Mutations in a minibinder for an Algoriphagus lipocalin-like protein

The binder covers a surface of strands and loops on its target, a lipocalin-like domain-containing protein from Algoriphagus. This surface offers a stretch of backbone available for strand pairing, with aromatic, nonpolar and polar side chains around it. All structures and binding effects described here are computed, and experiments might show something different.

Target sequence, possibly one domain of the protein: MKTKLLPLFALFFILFSCNDDDEISPNAKIEGKYRYNSEGNMSWIDKTFNFVDVMEFKSDGTVTGESYTTDLGSDTILGYRGYFSGSYTIIEGKVTITYSKSYHMGVEDVNYIPKEELIQSQEEGYTSDYVNSEDYSQLSFICPSNAYCTFLPVYVKVN

Starting binder, 89 residues: MASRAFPGDGPWPLIVIWFEEDSITAYLEPFRGEAGTIPVSDVESADDLIDKIEDILDDIVERYGVDNVDEILELFREFVYEQEAAAAQ

Predicted starting complex, target first:
């Protein structure tokens, strides 16, 4: 059900007969960084960390993301929990991300590791859907209609 | 099949469990693809489904460093029993 973009792609060609060339592209409007923060501790150390998830959208249709860890109240990156690169499309405010490469920790009970120690995922390019708010200030995860989702993150545009 | 999503902040990463006609698939957002798939034909009961999902979530913990698996399993168990009760009506 997810990642069936080909039917939407055919519909998109029909819409191309309109005057899309006269408008600011959706890619230019979304361009920038979106951030989601949480606090926690994934280890046995009695301490709370700040987990920062950032996605950066570029007007050329590429997107990258990073998950890194800082001390509370600090901007200093202690290390990483993951990163990815991929592409995206936007249809009527719905952003579909296709993940090309993604990397993760592969170990338990730690809050971060060096970025170069992250392990590349073996899964192929899956997709996820987000909805962009009308003013482009937020990206909200869309839980698929036939799915159970553990939460609904809302990323906030920064810079 | 109804969908369920929990409001508010949750721990990273987000886990999605997809229910399709022939398969049930679990995966993480936003840093990976599919973490595991269960053929519907292999599911013998609600409890069997929960056990199989637990196996996939244990693999997610190992691969992605997720630390909230027990909480996810408890909430998922409630969801599965709710769906089972609705189908029996």
């Amino acid at each position: 059900m997810k990642t069936k973009l080909l039917p939407l792609f055919a519909l998109f060609f029909i819409l191309f007969s309109c005057n899309d060339d006269d408008e600011i592209s959706p890619n230019a409007k979304i361009e920038g960084k979106y951030r989601y923060n949480s606090e926690g501790n994934m280890s046995w150390i009695d301490k709370t960390f700040n987990f920062v998830d950032v996605m950066e959208f570029k007007s050329d249709g590429t997107v990258t993301g990073e998950s890194y860890t800082t001390d509370l109240g600090s901007d200093t990156i202690l290390g990483y929990r993951g990163y990815f690169s991929g592409s995206y499309t936007i249809i009527e405010g719905k952003v579909t991300i296709t993940y090309s490469k993604s990397y993760h920790m592969g170990v338990e009970d730690v809050n971060y590791i060096p970025k170069e120690e992250l392990i590349q995922s073996q899964e192929e390019g899956y997709t996820s859907d987000y909805v962009n708010s009308e003013d482009y200030s937020q990206l909200s995860f869309i839980c698929p209609s036939n799915a159970y989702c553990t939460f609904l993150p809302v990323y906030v545009k920064v810079n | 099949m109804a969908s369920r999503a929990f409001p508010g902040d949750g721990p990273w990463p987000l886990i999605v469990i997809w229910f399709e006609e022939d398969s049930i698939t679990a995966y993480l957002e936003p840093f990976r693809g599919e973490a595991g798939t269960i053929p519907v034909s292999d599911v013998e009961s609600a409890d069997d489904l929960i056990d199989k999902i637990e196996d996939i979530l244990d693999d997610i913990v190992e691969r992605y460093g997720v630390d909230n698996v027990d909480e996810i399993l408890e909430l998922f168990r409630e969801f599965v029993y709710e769906q089972e009760a609705a189908a029996a009506q």

Each variant adds one mutation to the best design so far and is compared with that design.

1. Leu14, in the binder's first strand, rests against target Phe141, Phe151 and Pro153. What follows from changing Leu14 to Lys? Prediction: The modelled interface deteriorates sharply, and the binder can no longer be placed on the target with confidence. The likely cause is the cost of burying a charge among nonpolar rings. Leu14 stays.

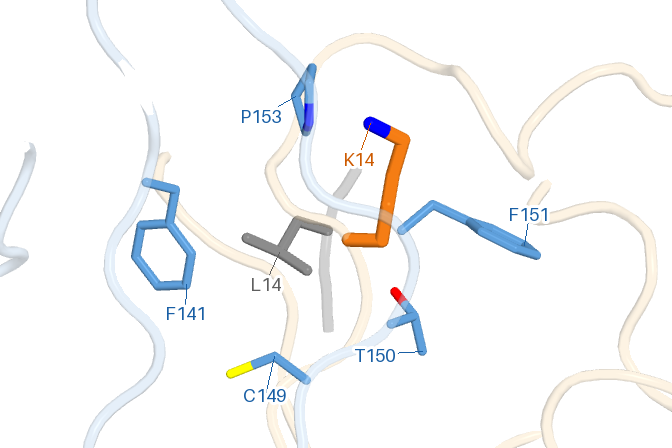
Binder Leu14 to Lys, with the old side chain in gray, the new one in orange, and target residues including Phe141, Phe151 and Pro153 in blue. Only one of the repeated predictions is pictured each time, with dashes for its possible hydrogen bonds; some don't hold up in repeat predictions, and the text doesn't count them.

2. On the same strand, binder Val16 touches target Phe141, Pro144 and Cys149. How does Val16 to Met fare? Prediction: The modelled interaction is about as strong as before. Methionine keeps these partners and adds target Ala147, while binder Glu29 and Pro30 lose some contacts. The site seems to accept a longer nonpolar side chain without net benefit, and valine is retained.

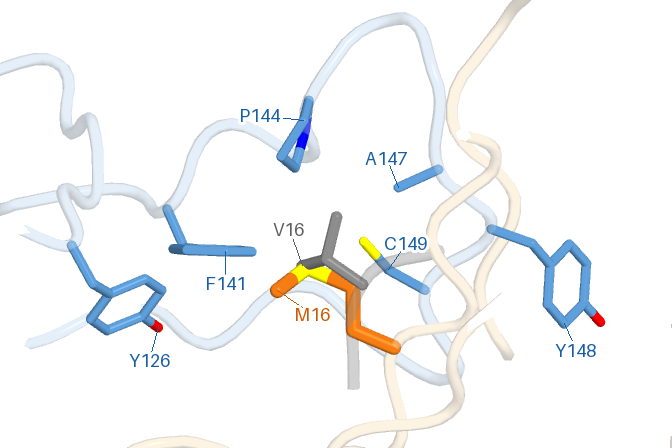
Binder Val16 to Met, shown with target Phe141, Pro144, Ala147 and Cys149.

3. Binder Ile15 pairs its backbone with that of target Thr150 and also lies against that residue. What is the effect of Ile15 to Asn? Prediction: This variant is a far poorer predicted binder, with no reliable bound arrangement. Asparagine is polar and favors strands less than isoleucine does, so it may undermine both the packing and the pairing. The mutation is dropped.

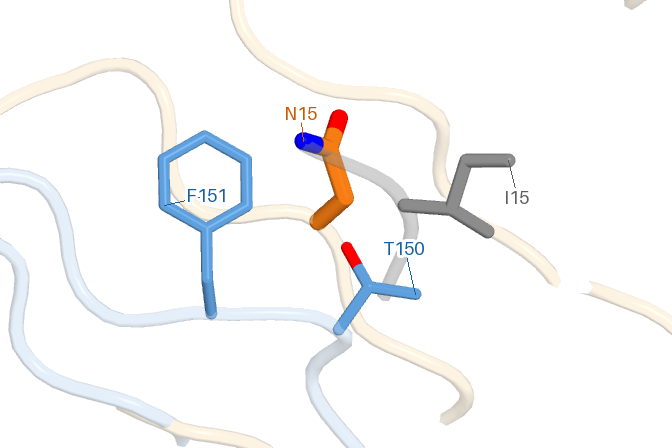
Binder Ile15 to Asn, overlaid on the earlier design's pose beside target Thr150 and Phe151.

4. Binder Val16 still sits against target Phe141, Pro144 and Cys149. What happens with Val16 to Ala? Prediction: The modelled interaction gets weaker, and the binder's placement becomes uncertain. Since valine and methionine perform alike, alanine is probably too small to cover this nonpolar patch. Valine remains.

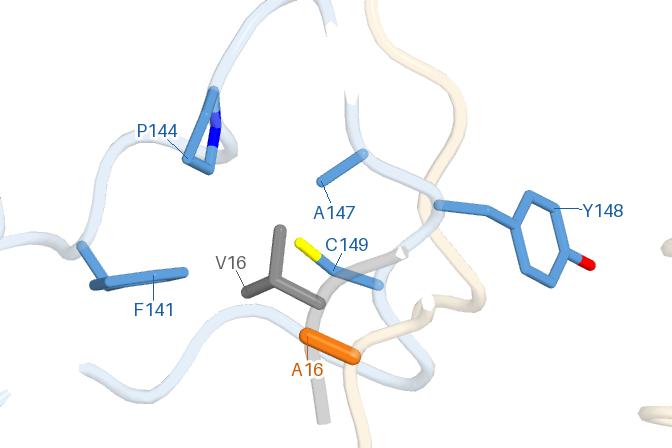
Binder Val16 to Ala, near target Phe141, Pro144 and Cys149.

5. Glu29, in the binder's second strand, hydrogen bonds to target Tyr99 and Ser128 and touches Phe141. What does Glu29 to Arg do? Prediction: The modelled interface deteriorates greatly, and no dependable docked structure emerges. Arginine is longer, oppositely charged and a hydrogen bond donor, so it probably cannot replace glutamate as an acceptor for these hydroxyl groups. The starting design is still the best so far.

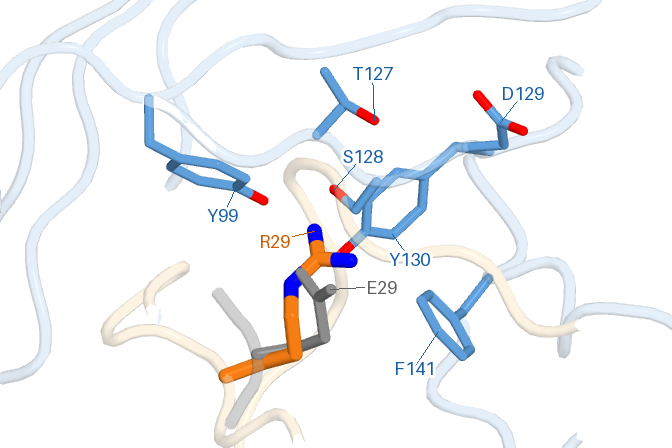
Binder Glu29 to Arg, superimposed on the earlier design's pose with target Tyr99, Ser128 and Phe141.

6. Val61, in the binder's first helix, has no persistent contact with the target. What comes of Val61 to Gly? Prediction: The modelled interface improves. Glycine makes no lasting contact either, but binder Phe19 now meets target Ala147 and binder Phe31 meets target Arg81, while some other contacts disappear. These changes do not clearly explain the gain. Gly61 is carried forward.

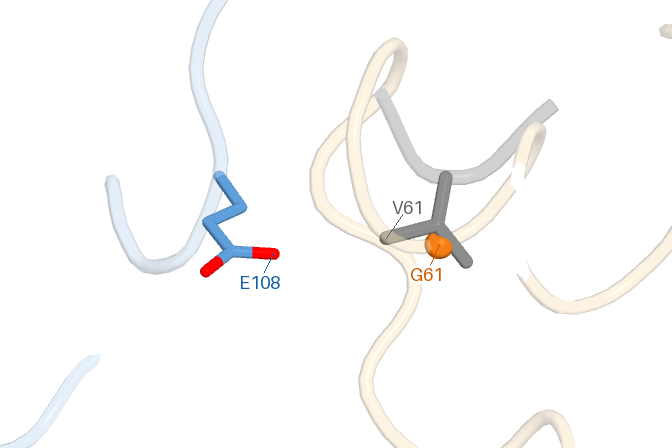
Binder Val61 to Gly, shown with target Glu108.

7. Phe76, in the binder's second helix, leans on target Tyr148. How does the design respond to Phe76 to Lys? Prediction: It becomes a poorer predicted binder. Lysine still reaches Tyr148, but the binder shifts, making some new contacts and losing others, including that of its Val16 with target Pro144. A flexible, charged chain probably suits the tyrosine less well than an aromatic ring does. Phe76 is kept.

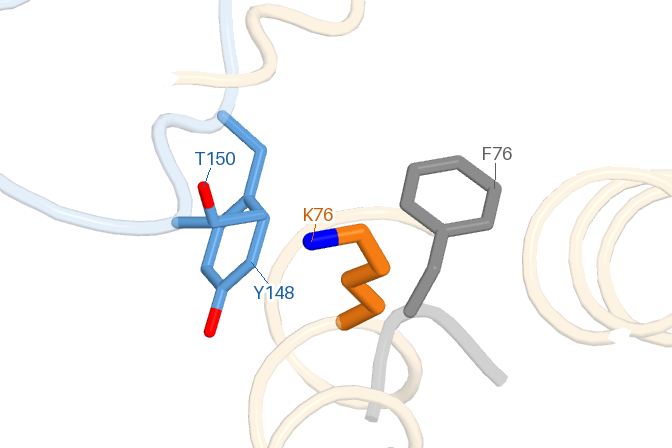
Binder Phe76 to Lys, beside target Tyr148 and Thr150.

8. Gly33, in the binder's third strand, makes no consistent target contact. What results from Gly33 to Ile? Prediction: The modelled interaction gets much stronger. Isoleucine settles against target His104 and the binder repositions. Its Pro11 backbone gains a hydrogen bond to target Arg81 and its Trp12 reaches target Met105, although its Arg4 and Val16 give up some contacts. The branched side chain may both fill unused space and steady the strand. Ile33 joins Gly61 in the best design so far.

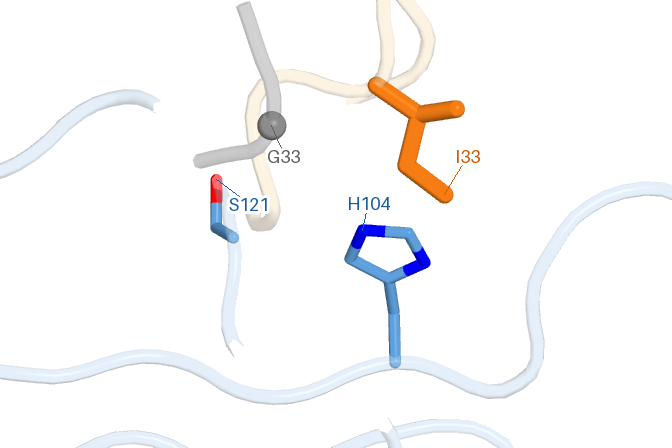
Binder Gly33 to Ile, with target His104 and Ser121.

9. Gly8 lies in a binder loop and has no regular partner on the target. What is the result of Gly8 to Thr? Prediction: The modelled interface is essentially unchanged in quality. Threonine finds no partner either, which may be why it matters little. Elsewhere, binder Asp67 gains a contact with target Ser43 and binder Met1 loses one with target Ala147. Gly8 stays.

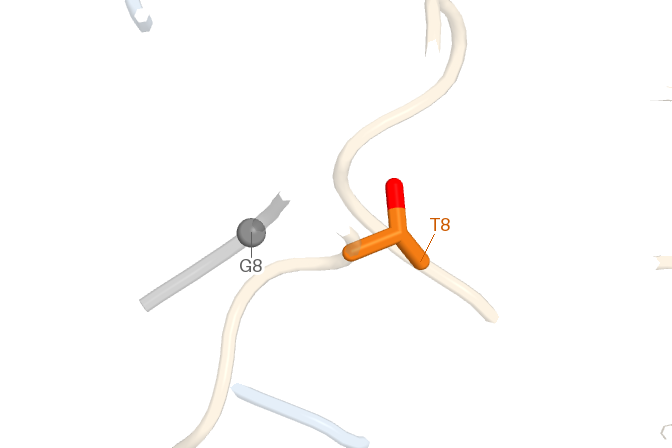
Binder Gly8 to Thr, with no target residue close enough to be drawn.

10. Leu75, in the binder's second helix, only grazes target Tyr148. How does Leu75 to Asp turn out? Prediction: The variant is a better predicted binder. Aspartate lies against Tyr148 and hydrogen bonds to it, plausibly because a carboxylate is a good acceptor for the tyrosine hydroxyl. The backbone of binder Pro13 also gains a hydrogen bond to target Thr150, and binder Tyr64 meets target Glu108. Asp75 is carried forward.

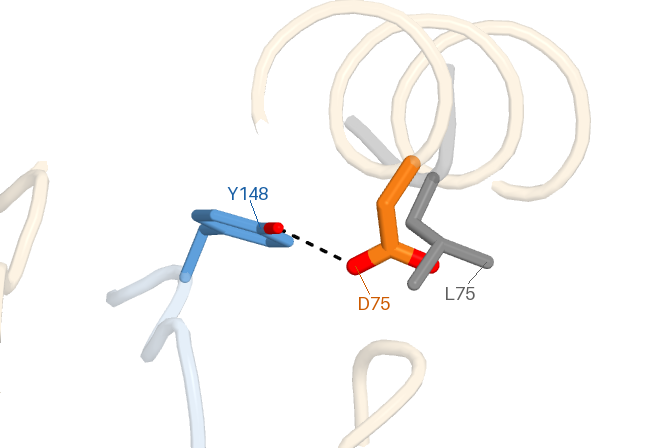
Binder Leu75 to Asp, next to target Tyr148.

11. With Ile33 and Asp75 now in the binder, its Phe76 continues to contact target Tyr148. What does Phe76 to Lys do in this setting? Prediction: The modelled interaction gets much weaker. Lysine again touches Tyr148, and again the binder moves. Its Phe6 switches backbone pairing from target Thr150 to Cys149, and its Asp9 loses the pairing with target Asn41. Both lysine variants suggest that the ring at position 76 helps set the binder's orientation, and Phe76 is retained.

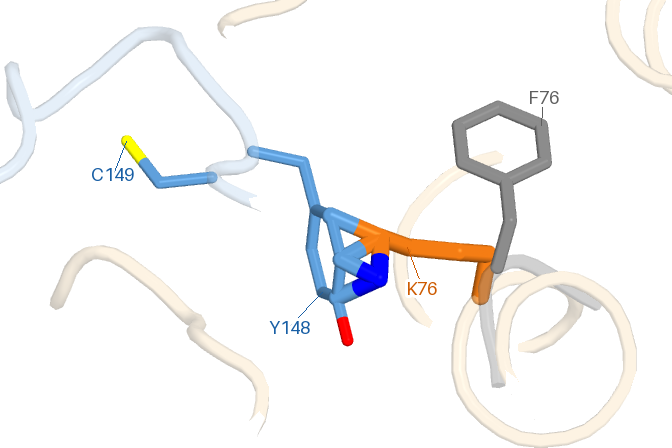
Binder Phe76 to Lys, shown with target Tyr148 and Cys149.

12. Phe19, in the binder's first strand, forms backbone hydrogen bonds with target Asn146 and rests on Asn146 and Ala147. What follows from Phe19 to Ile? Prediction: The modelled interaction holds about level. Isoleucine loses the packing but keeps the hydrogen bonds, suggesting that this position works mainly through its backbone. The mutation is not adopted.

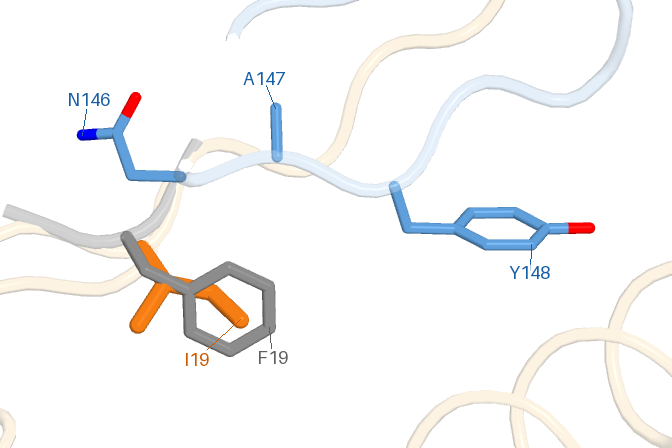
Binder Phe19 to Ile, alongside target Asn146, Ala147 and Tyr148.

13. Ala5, in a binder loop, brushes target Thr150 and Phe151. How does Ala5 to Tyr fare? Prediction: The variant is neither a better nor a poorer predicted binder. Tyrosine lies against target Phe151, while binder Pro11 loses its packing with target Arg81, so gain and loss may cancel. Alanine remains.

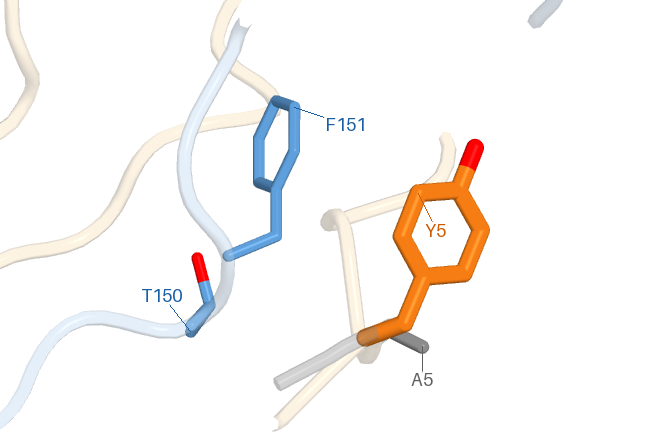
Binder Ala5 to Tyr, near target Thr150 and Phe151.

14. Glu62, in the binder's first helix, makes only glancing contact with target Asp109. What is the effect of Glu62 to Asn? Prediction: The modelled interface is about as good as before. Asparagine has no sustained target contact, and any repulsion between the two acids is probably too faint for its removal to matter. Glu62 is kept.

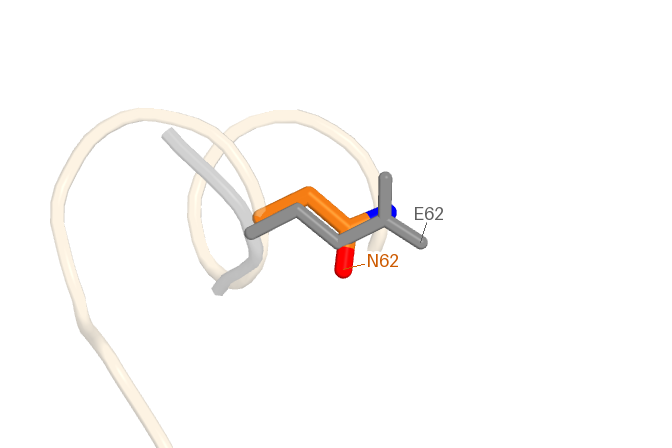
Binder Glu62 to Asn, with no target residue near enough to appear.

15. Phe31, in a binder loop, nestles against target Ser67, Gly82, Tyr83, Phe84 and His104. What happens with Phe31 to Ile? Prediction: The modelled interface deteriorates. Isoleucine keeps Gly82, Tyr83 and His104 and gains a backbone hydrogen bond to target Tyr126, but no longer reaches Ser67 or Phe84. A broad, flat ring probably spans this patch better than a compact, branched chain. Phe31 stays.

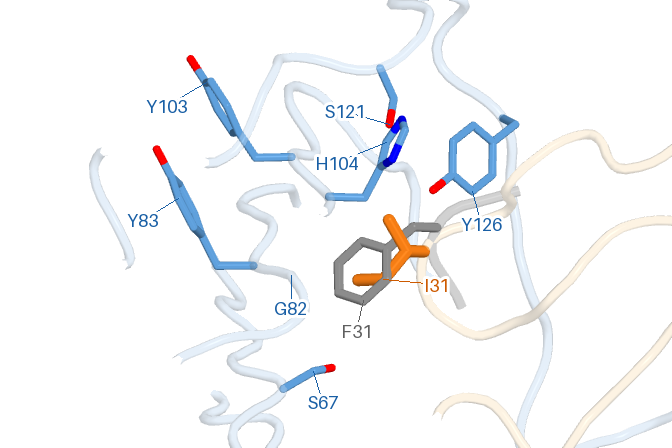
Binder Phe31 to Ile, among target Ser67, Gly82, Tyr83, His104 and Tyr126.

The best design overall is variant 10, which combines Val61 to Gly, Gly33 to Ile and Leu75 to Asp. It is a far better predicted binder than the starting design, and its interface is modelled with confidence.

Final sequence: MASRAFPGDGPWPLIVIWFEEDSITAYLEPFRIEAGTIPVSDVESADDLIDKIEDILDDIGERYGVDNVDEILEDFREFVYEQEAAAAQ

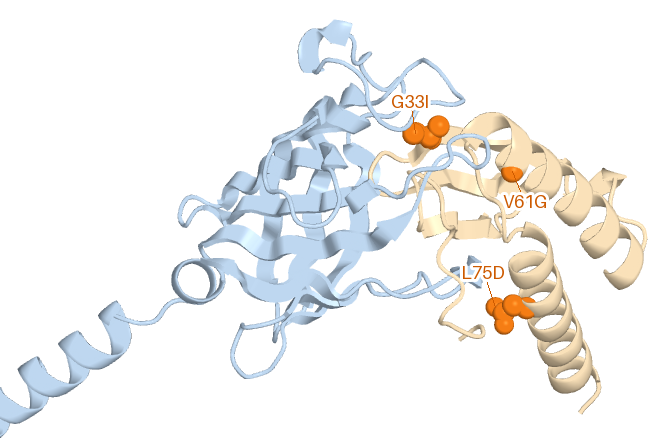
The whole final complex, with the target in pale blue, the binder in pale orange and the side chains that differ from the start as orange spheres.

Against this target, the predictions favor a binder strand whose positions 15, 17 and 19 pair with the backbone of target Thr150, Tyr148 and Asn146. Its side chains are best kept nonpolar: leucine at 14 against target Phe141, Phe151 and Pro153, a good strand former such as isoleucine at 15, and valine or methionine at 16. Position 19 accepts either phenylalanine or isoleucine.

Around that strand, the predictions favor engaging target Tyr148 with an aromatic ring at binder position 76 and a hydrogen bond acceptor at 75. They also favor a ring at binder position 31 over target Gly82 to Phe84, and a branched nonpolar side chain at 33 against target His104. Glycine is preferred to valine at binder position 61, for reasons the contacts leave open.

The binder changes to avoid, as modelled, are lysine at 14 or 76, asparagine at 15, alanine at 16 and isoleucine at 31. Arginine at 29 is also strongly disfavored in the starting design, although Glu29 is not among the final design's contacts with the target.